# Substitutions in a minibinder against a Sphingomonas rhodanese-related sulfurtransferase

The target was a rhodanese-related sulfurtransferase from Sphingomonas, possibly a single domain of it: MRSRRRSCWGFRWRGALADDPLSWLQDFYATLCDGDWEHSYGCDIGNIDNPGWMLKFDFTDTEYETATFGCVRIERSETDWLDCRKEGAIFASAGGVKNLWEMISMLRQFVEAAPAANGQD

The starting design was a 73-residue minibinder: NILKFLLSVSNEEIFESFSDKEKYILMKMMQSYLKEAYKLGITEGKEEIEELKKFYLKVSRKYWFLIFKYDNQ

The two are predicted to dock like this:
């Protein structure tokens, strides 16, 4: 009955490569590297002293440069939180010690929702 | 007295009235004071230091993007 997973096999096979947020981030970054862009722009991940994580992605000179992102803030507790926003070309986020995976997932949502990803630009 | 000053601005209404750059500077001052206080093991003014810490953690979560912005200036 469901032994034929034609589109699901294709999507799941390619989706399985992107299921893990870190793997997705690596794959996505690689798609932007064209021999030129990566020498000036990219992604930075570091710690903040709250404690927690900071993630920045500079979309300058990419199809995502002018795409907008509504600010997202999720606060479940003082230690379980994240905040994501895009100002100009920069997607920036911060979060608690266990929220890096979720911050990367928010970046993914931005990329997948952007008009460039939908082929409208 | 640095602690007394920092506590005087550790009120949400007062803190929100500062400019972005002023908020950044104040958060950096709070961070520096708290790091030194814990490093030296200060017990005098412990209640006031804990009050400052709670406020610093709250505003640094809320205004993290100012730290991001001005640290990279």
């Amino acid at each position: 009955m469901r032994s034929r997973r034609r589109s699901c096999w294709g999507f799941r096979w390619r989706g399985a490569l992107a299921d893990d947020p870190l793997s997705w981030l690596q794959d996505f970054y690689a798609t932007l590297c064209d021999g030129d862009w990566e020498h000036s722009y990219g992604c930075d991940i570091g710690n903040i002293d709250n404690p927690g994580w900071m993630l920045k992605f500079d979309f300058t000179d990419t199809e995502y440069e002018t795409a907008t992102f509504g600010c997202v803030r999720i606060e479940r507790s003082e230690t379980d939180w994240l905040d994501c926003r895009k100002e100009g070309a920069i997607f920036a986020s911060a979060g608690g010690v266990k929220n890096l995976w979720e911050m990367i997932s928010m970046l993914r949502q931005f990329v997948e929702a952007a008009p460039a990803a939908n082929g409208q630009d | 007295n640095i602690l007394k000053f920092l506590l005087s601005v550790s009120n949400e209404e007062i803190f929100e009235s500062f400019s972005d750059k002023e908020k950044y500077i104040l958060m950096k001052m709070m961070q520096s004071y708290l790091k030194e206080a814990y490093k030296l093991g200060i017990t005098e003014g412990k209640e006031e230091i804990e009050e400052l810490k709670k406020f610093y953690l709250k505003v640094s979560r809320k205004y993290w993007f100012l730290i991001f912005k001005y640290d990279n200036q």

The site spanned several target strands, bearing Met54, Trp81 and Ala92 among charged residues, and loops bearing Asp49, Asn50 and Glu78. The binder met it mainly through helix 4, with Gln31 contributing from helix 3. All structures and changes in binding were computed, and none was checked by experiment. Each mutant was made from, and compared with, the current lead, initially the starting design.

## 1. Position 56

The first substitution was tyrosine 56 to arginine, where the binder's phenol had hydrogen-bonded to target Asp49. Predicted binding stayed about level, and the mutant was not retained. Arginine formed a salt bridge with Asp49 and a hydrogen bond to its backbone, while binder Phe68 lost touch with target Ile90. The charge pair may have been worth little more than the bond it replaced.

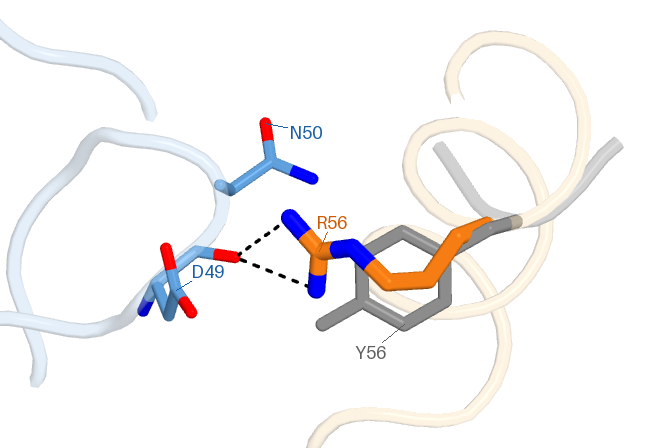
Tyrosine 56 to arginine near Asp49 and Asn50, with the old side chain gray, the new one orange and target residues blue. The close-ups each come from a single predicted structure, whose polar contacts are dashed; the text counts only contacts that most of the models share.

## 2. Positions 61 and 64

Arginine 61 to glutamate was combined with tryptophan 64 to histidine. The arginine had paired with target Glu75 and lain against Asn50, Glu78 and Trp81. The tryptophan had covered target Trp81, Asp83, Arg85 and Ala92 to Ala94, hydrogen-bonding to Asp83. This mutant was expected to bind far less avidly than the current lead, and no reliable pose emerged. Both an acid facing target glutamates and a smaller ring could have contributed.

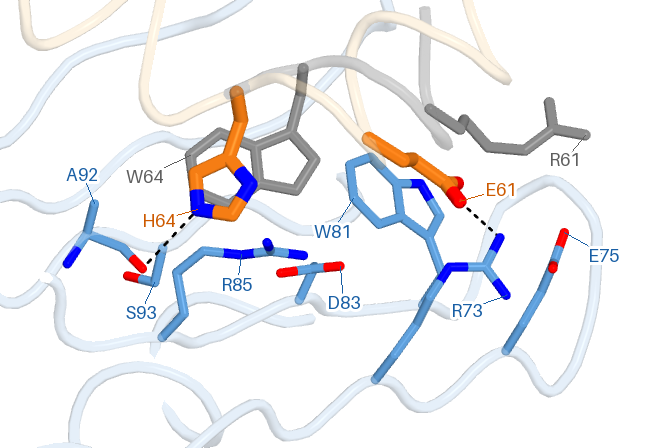
Arginine 61 to glutamate and tryptophan 64 to histidine, with target Arg73, Glu75, Trp81 and Asp83.

## 3. Positions 60, 61 and 65

This mutant carried serine 60 to alanine, arginine 61 to lysine and phenylalanine 65 to methionine. Beside the arginine's contacts, the serine had hydrogen-bonded to target Asn50 and the phenylalanine had rested on target Arg85. The variant was predicted to bind less strongly, and its placement was uncertain. Keeping the positive charge was apparently insufficient when a hydroxyl and an aromatic ring were also removed.

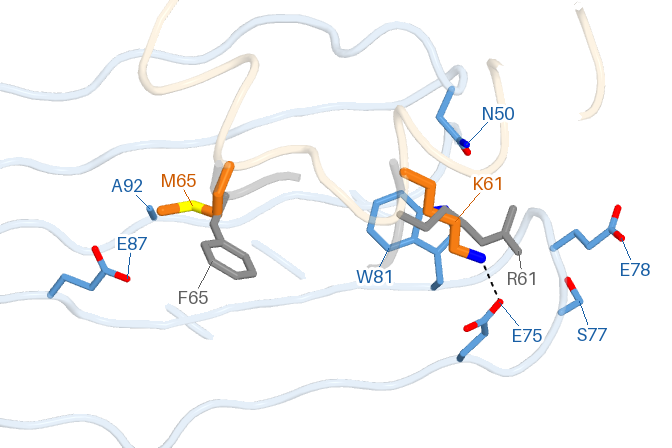
Arginine 61 to lysine and phenylalanine 65 to methionine, with target Asn50, Glu75, Trp81 and Glu87.

## 4. Position 61

Arginine 61 to valine altered only the side chain that had reached target Glu75, Glu78 and Trp81. With valine in place, the binder was predicted to bind more loosely and could not be positioned with confidence. A short, nonpolar side chain presumably lacked the reach and polarity this pocket required.

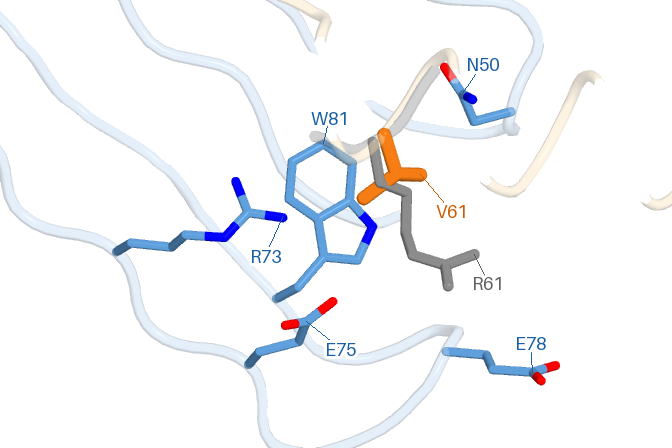
Arginine 61 to valine, with target Asn50, Arg73, Glu75, Glu78 and Trp81.

## 5. Positions 56, 57 and 62

Tyrosine 56 to aspartate accompanied leucine 57 to glycine and lysine 62 to arginine. The original residues had, respectively, bonded to target Asp49, engaged Asn50 through backbone and side chain, and grazed Arg73. The combination impaired predicted binding. The aspartate made no lasting contact, the glycine kept only the backbone bond, and Arg62 bonded through its backbone to target Arg73. Binder Gln31 also lost Asp49. Charge repulsion at Asp49 and glycine's poor helix propensity were both plausible causes.

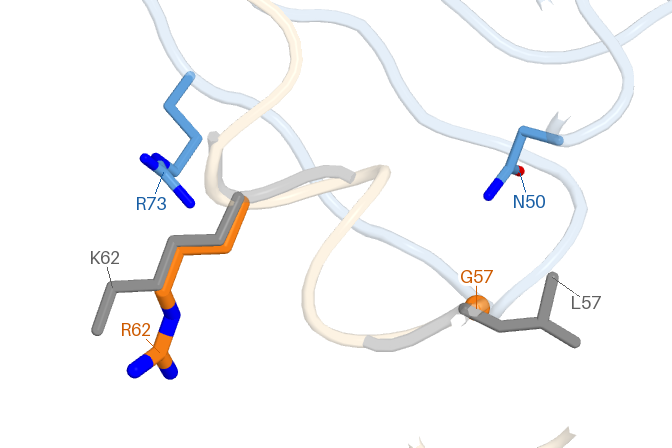
Leucine 57 to glycine and lysine 62 to arginine, with target Asn50 and Arg73.

## 6. Positions 56 and 62

Tyrosine 56 to proline and lysine 62 to glutamine replaced the partner of target Asp49 and a marginal neighbour of target Arg73. Computed binding dropped sharply, leaving no dependable model of the complex. Proline, which cannot donate a backbone hydrogen bond, may have distorted helix 4, although it was not tested alone.

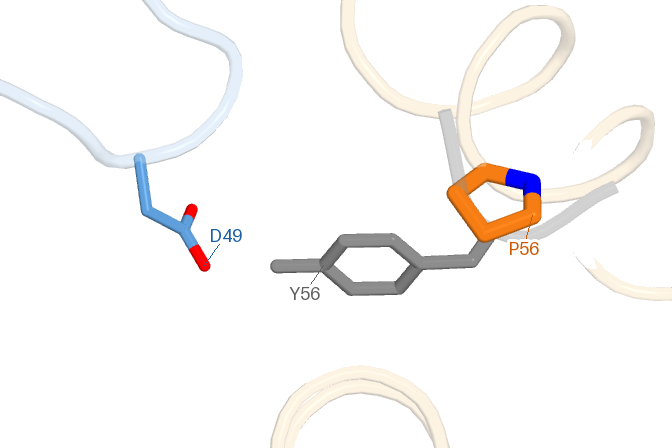
Tyrosine 56 to proline, laid onto the earlier design's pose beside target Asp49.

## 7. Positions 56 and 64

Tyrosine 56 to arginine, opposite target Asp49, was paired with tryptophan 64 to glutamate, where the indole had spanned the strands from target Trp81 to Ala94. The mutant was expected to bind much less avidly than the current lead, and its pose was unresolved. Since Arg56 alone had been neutral, the glutamate was the likely cause, removing a broad ring and placing an acid beside target Asp83.

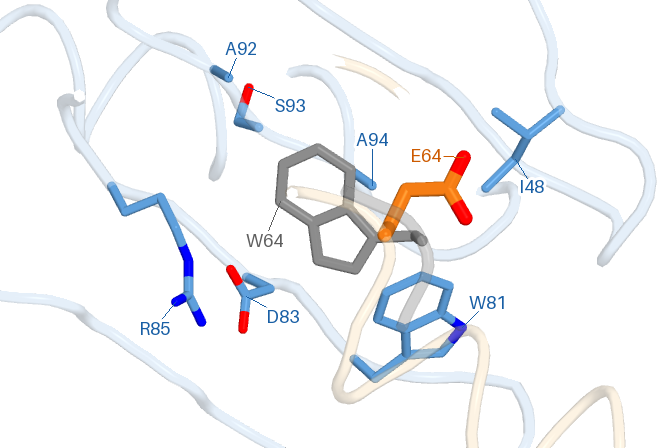
Tryptophan 64 to glutamate, with target Trp81, Asp83, Arg85 and Ala92 to Ala94.

## 8. Position 68

Phenylalanine 68 to aspartate removed a ring that had contacted target Met54, Lys56, Ile90 and Ala92. The variant was predicted to bind about as strongly, and the current lead stood. Aspartate touched only target Lys56, forming a salt bridge that perhaps offset the lost nonpolar contact.

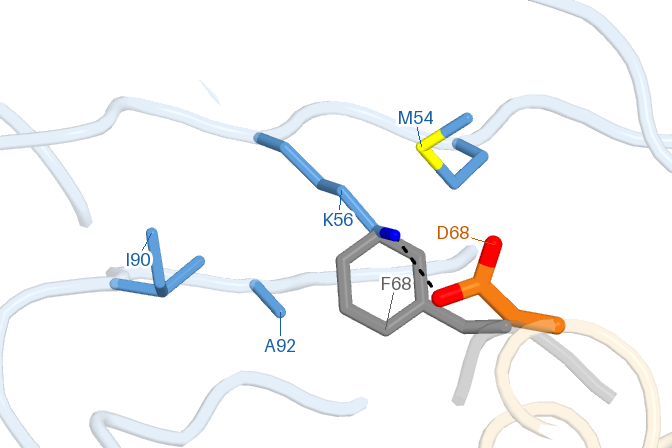
Phenylalanine 68 to aspartate, with target Met54, Lys56, Ile90 and Ala92.

## 9. Positions 60 and 65

Serine 60 to glutamine and phenylalanine 65 to tyrosine changed the residues touching target Asn50 and Arg85, respectively. With both in place, the binder was predicted to bind more tightly, and this mutant became the current lead. Glutamine hydrogen-bonded to target Asp49 and to the side chain and backbone of Asn50, while tyrosine remained against Arg85. Binder Tyr56 gained packing against Asp49, and Phe68 left target Ile90. The longer amide seemed well matched to this polar loop, but neither substitution was isolated.

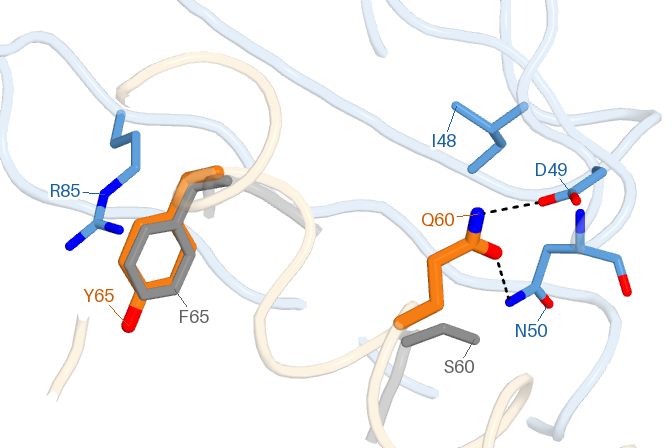
Serine 60 to glutamine and phenylalanine 65 to tyrosine, with target Ile48, Asp49, Asn50 and Arg85.

## 10. Position 61

Arginine 61 to glutamine was tested in the new background, where the arginine had bonded to target Asn50 and lain against it, Glu78 and Trp81. The substitution severely impaired predicted binding. Glutamine kept the Asn50 hydrogen bond, the Trp81 contact and the backbone bond to target Arg73, and it bonded to the Glu78 backbone, but it no longer packed against Asn50 or Glu78. Hydrogen bonding apparently could not replace arginine's length and charge near the target's glutamates.

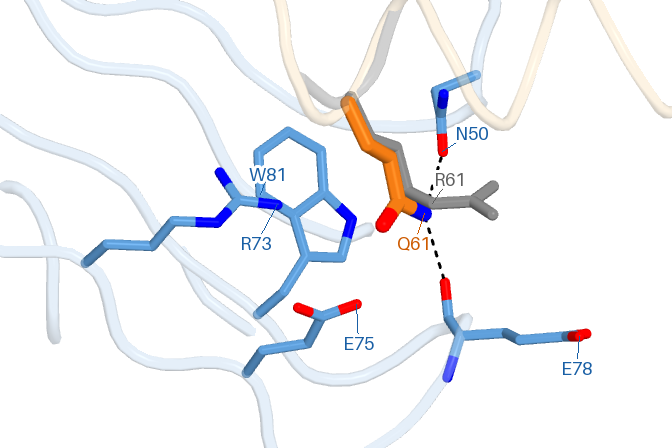
Arginine 61 to glutamine, with target Asn50, Arg73, Glu75, Glu78 and Trp81.

## 11. Positions 60 and 61

Glutamine 60 to tyrosine was joined with arginine 61 to glutamine, replacing the residues that had bonded to the target's Asp49–Asn50 loop and reached its Glu78 and Trp81. Predicted binding fell steeply. Tyrosine leaned on target Ile48 and Asn50 without hydrogen bonds, and Gln61 lay against target Glu75 and Trp81. As Gln61 alone had caused a large predicted loss, the tyrosine's share was unclear.

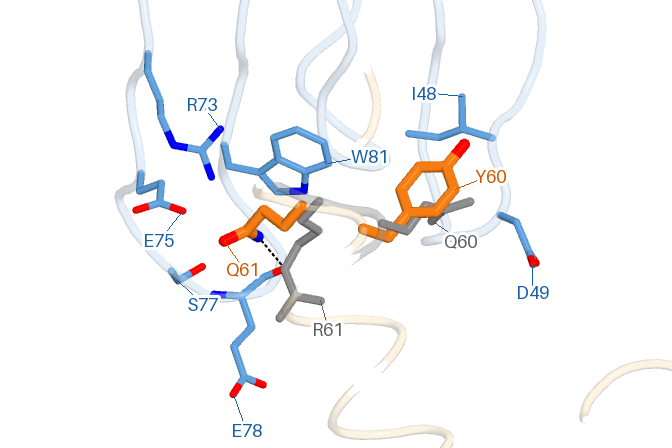
Glutamine 60 to tyrosine and arginine 61 to glutamine, with target Ile48, Asp49, Glu75 and Trp81.

## 12. Positions 61, 64 and 65

Arginine 61 to tyrosine, tryptophan 64 to leucine and tyrosine 65 to glutamate altered the binder's cover over target Trp81, Asp83 and Arg85. The mutant was expected to bind far less avidly than the current lead and had no credible pose. The loss of both the positive charge and the indole offered a plausible explanation, though the individual effects were inseparable.

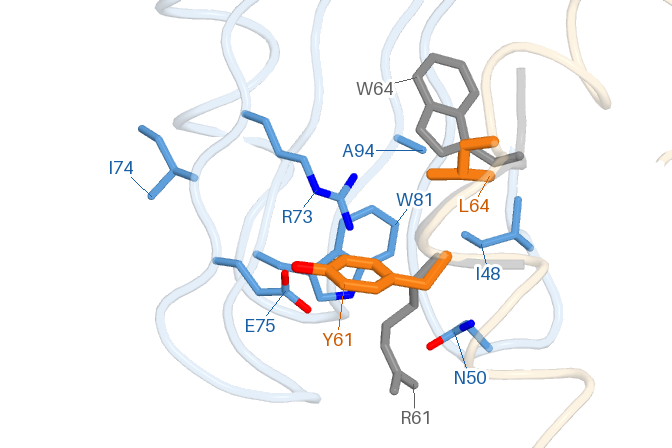
Arginine 61 to tyrosine and tryptophan 64 to leucine, laid onto the earlier design's pose near target Asn50, Glu75, Trp81 and Ala94.

## 13. Positions 31, 56 and 61

This mutant combined glutamine 31 to isoleucine, tyrosine 56 to asparagine and arginine 61 to isoleucine. The first two residues had hydrogen-bonded to target Asp49, and the third to target Asn50. The variant was predicted to bind much less strongly, with no trustworthy placement. The isoleucine side chains could form no hydrogen bonds, and asparagine may have been too short to reach Asp49.

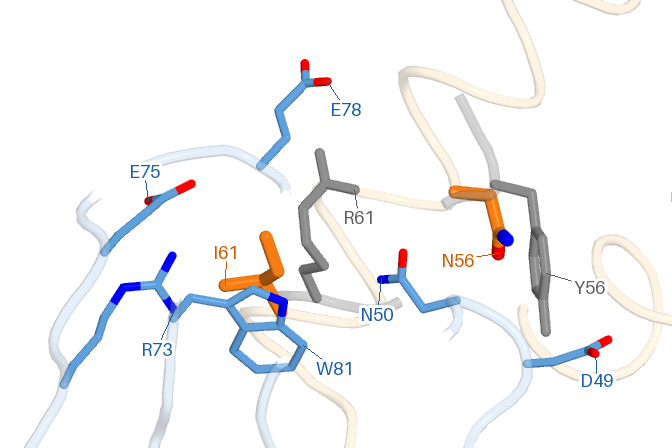
Tyrosine 56 to asparagine and arginine 61 to isoleucine, with target Asp49, Asn50, Glu75 and Trp81.

## 14. Position 57

Leucine 57 to lysine changed a residue that had rested on target Asn50 and bonded to it through the binder's backbone. Once lysine was introduced, the modelled binder bound more tightly, and the mutant became the current lead. The contacts were unchanged and so did not explain the gain, although a positive charge might have suited the vicinity of target Asp49.

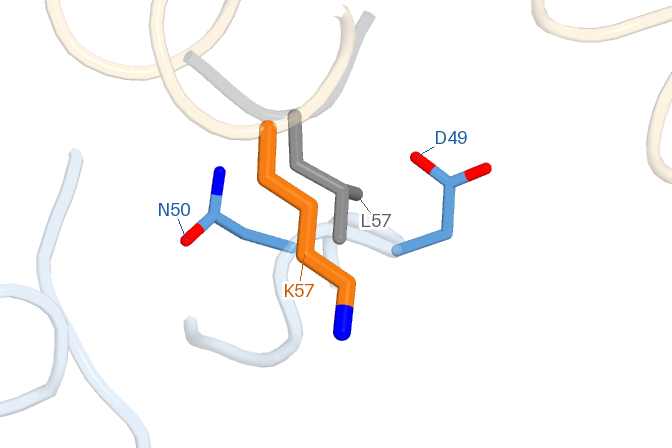
Leucine 57 to lysine, with target Asp49 and Asn50.

## 15. Position 35

Lysine 35 to arginine affected a helix 3 residue with no persistent target contact. It made essentially no difference to predicted binding and was not kept. The arginine also stayed clear of the target, consistent with a conservative exchange outside the interface.

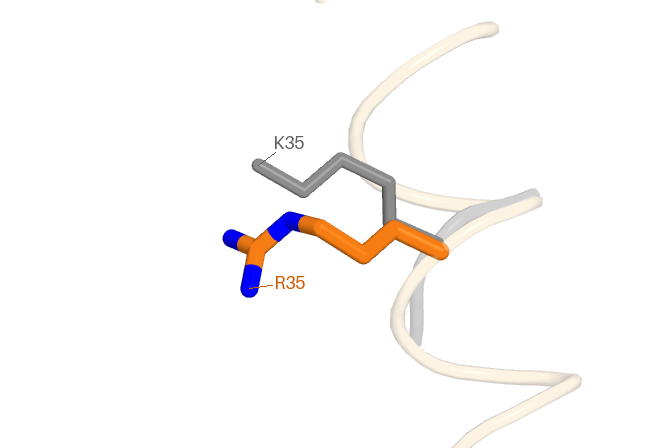
Lysine 35 to arginine, with no target residue near enough to be drawn.

## 16. Positions 35, 68 and 69

Lysine 35 to arginine was combined with phenylalanine 68 to valine and lysine 69 to arginine. Neither lysine had steadily engaged the target, and the phenylalanine by then touched only target Met54. Predicted binding rose, and all three substitutions entered the current lead. Valine contacted target Met54 and Ala92, Arg69 formed a salt bridge with target Glu87, and Arg35 remained unengaged. Because Arg35 alone had been neutral, the gain probably came from the compact valine, the new charge pair or both.

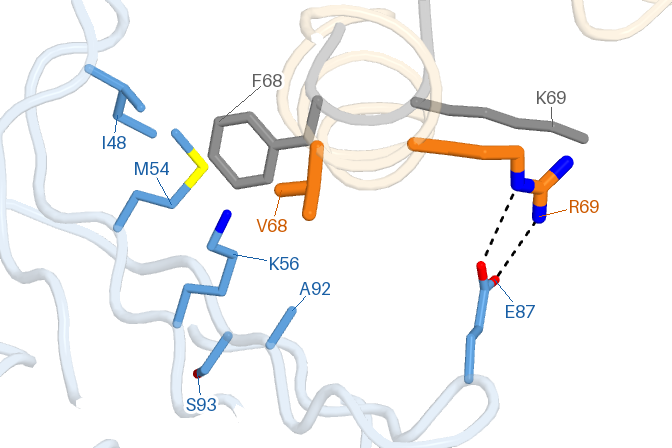
Phenylalanine 68 to valine and lysine 69 to arginine, with target Met54, Lys56, Glu87 and Ala92.

## 17. Positions 60 and 64

Glutamine 60 to histidine and tryptophan 64 to histidine replaced the amide bonded to target Asp49 and Asn50 and the indole spread across the target's strands. The mutant was expected to bind far less avidly than the current lead. His60 kept a bond to target Asn50 and touched Ile48, while His64 reached only target Ile48 and Ala94. Binder Lys57 and Val68 also lost their packing against target Asn50 and Met54, respectively. The histidines seemed unable to reproduce the loop bonding and strand coverage of their predecessors.

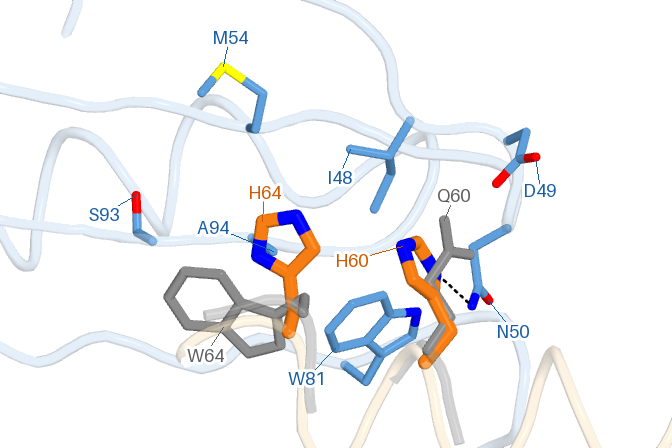
Glutamine 60 and tryptophan 64 each changed to histidine, with target Ile48, Asp49, Asn50, Trp81 and Ala94.

## The final design and the target's preferences

The best design was mutant 16, which accumulated Arg35, Lys57, Gln60, Tyr65, Val68 and Arg69. Its interface was modelled with confidence, and it was predicted to bind far better than the starting design.

Its sequence was: NILKFLLSVSNEEIFESFSDKEKYILMKMMQSYLREAYKLGITEGKEEIEELKKFYKKVQRKYWYLIVRYDNQ

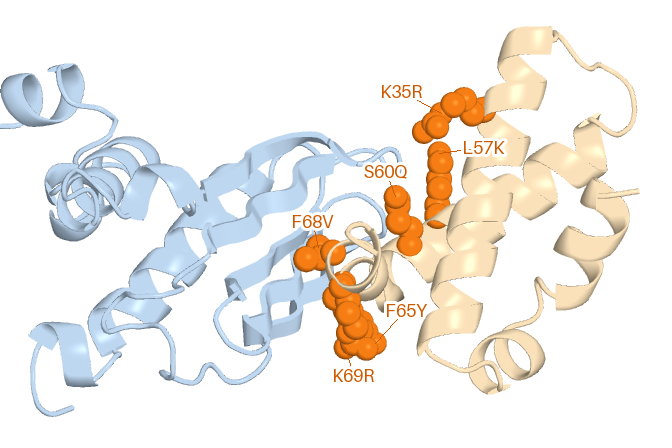
The final complex, with the target pale blue, the binder pale orange and side chains differing from the start shown as orange spheres.

The predictions favored an interface centred on binder Arg61 and Trp64. Position 61 called for a long, positively charged side chain lying against target Trp81 and reaching Glu75. Position 64 called for a broad aromatic ring covering the strands and donating a hydrogen bond to target Asp83. Every mutant that altered either fared worse, although Trp64 was never replaced alone.

At the target's Asp49–Asn50 loop, the predictions favored hydrogen-bond donors with sufficient reach, namely binder Gln31, Gln60 and either tyrosine or arginine at 56, together with lysine at 57. Further along helix 4, the preferred combination placed Tyr65 against target Arg85, Val68 against target Met54 and Ala92, and Arg69 opposite target Glu87. Position 68 also tolerated an aspartate paired with target Lys56.

The models argued against shortening or neutralizing binder Arg61 and against shrinking Trp64. On evidence from combined substitutions, they also disfavored acids at binder positions 56, 61 and 64, rings at 60, and proline or glycine in helix 4.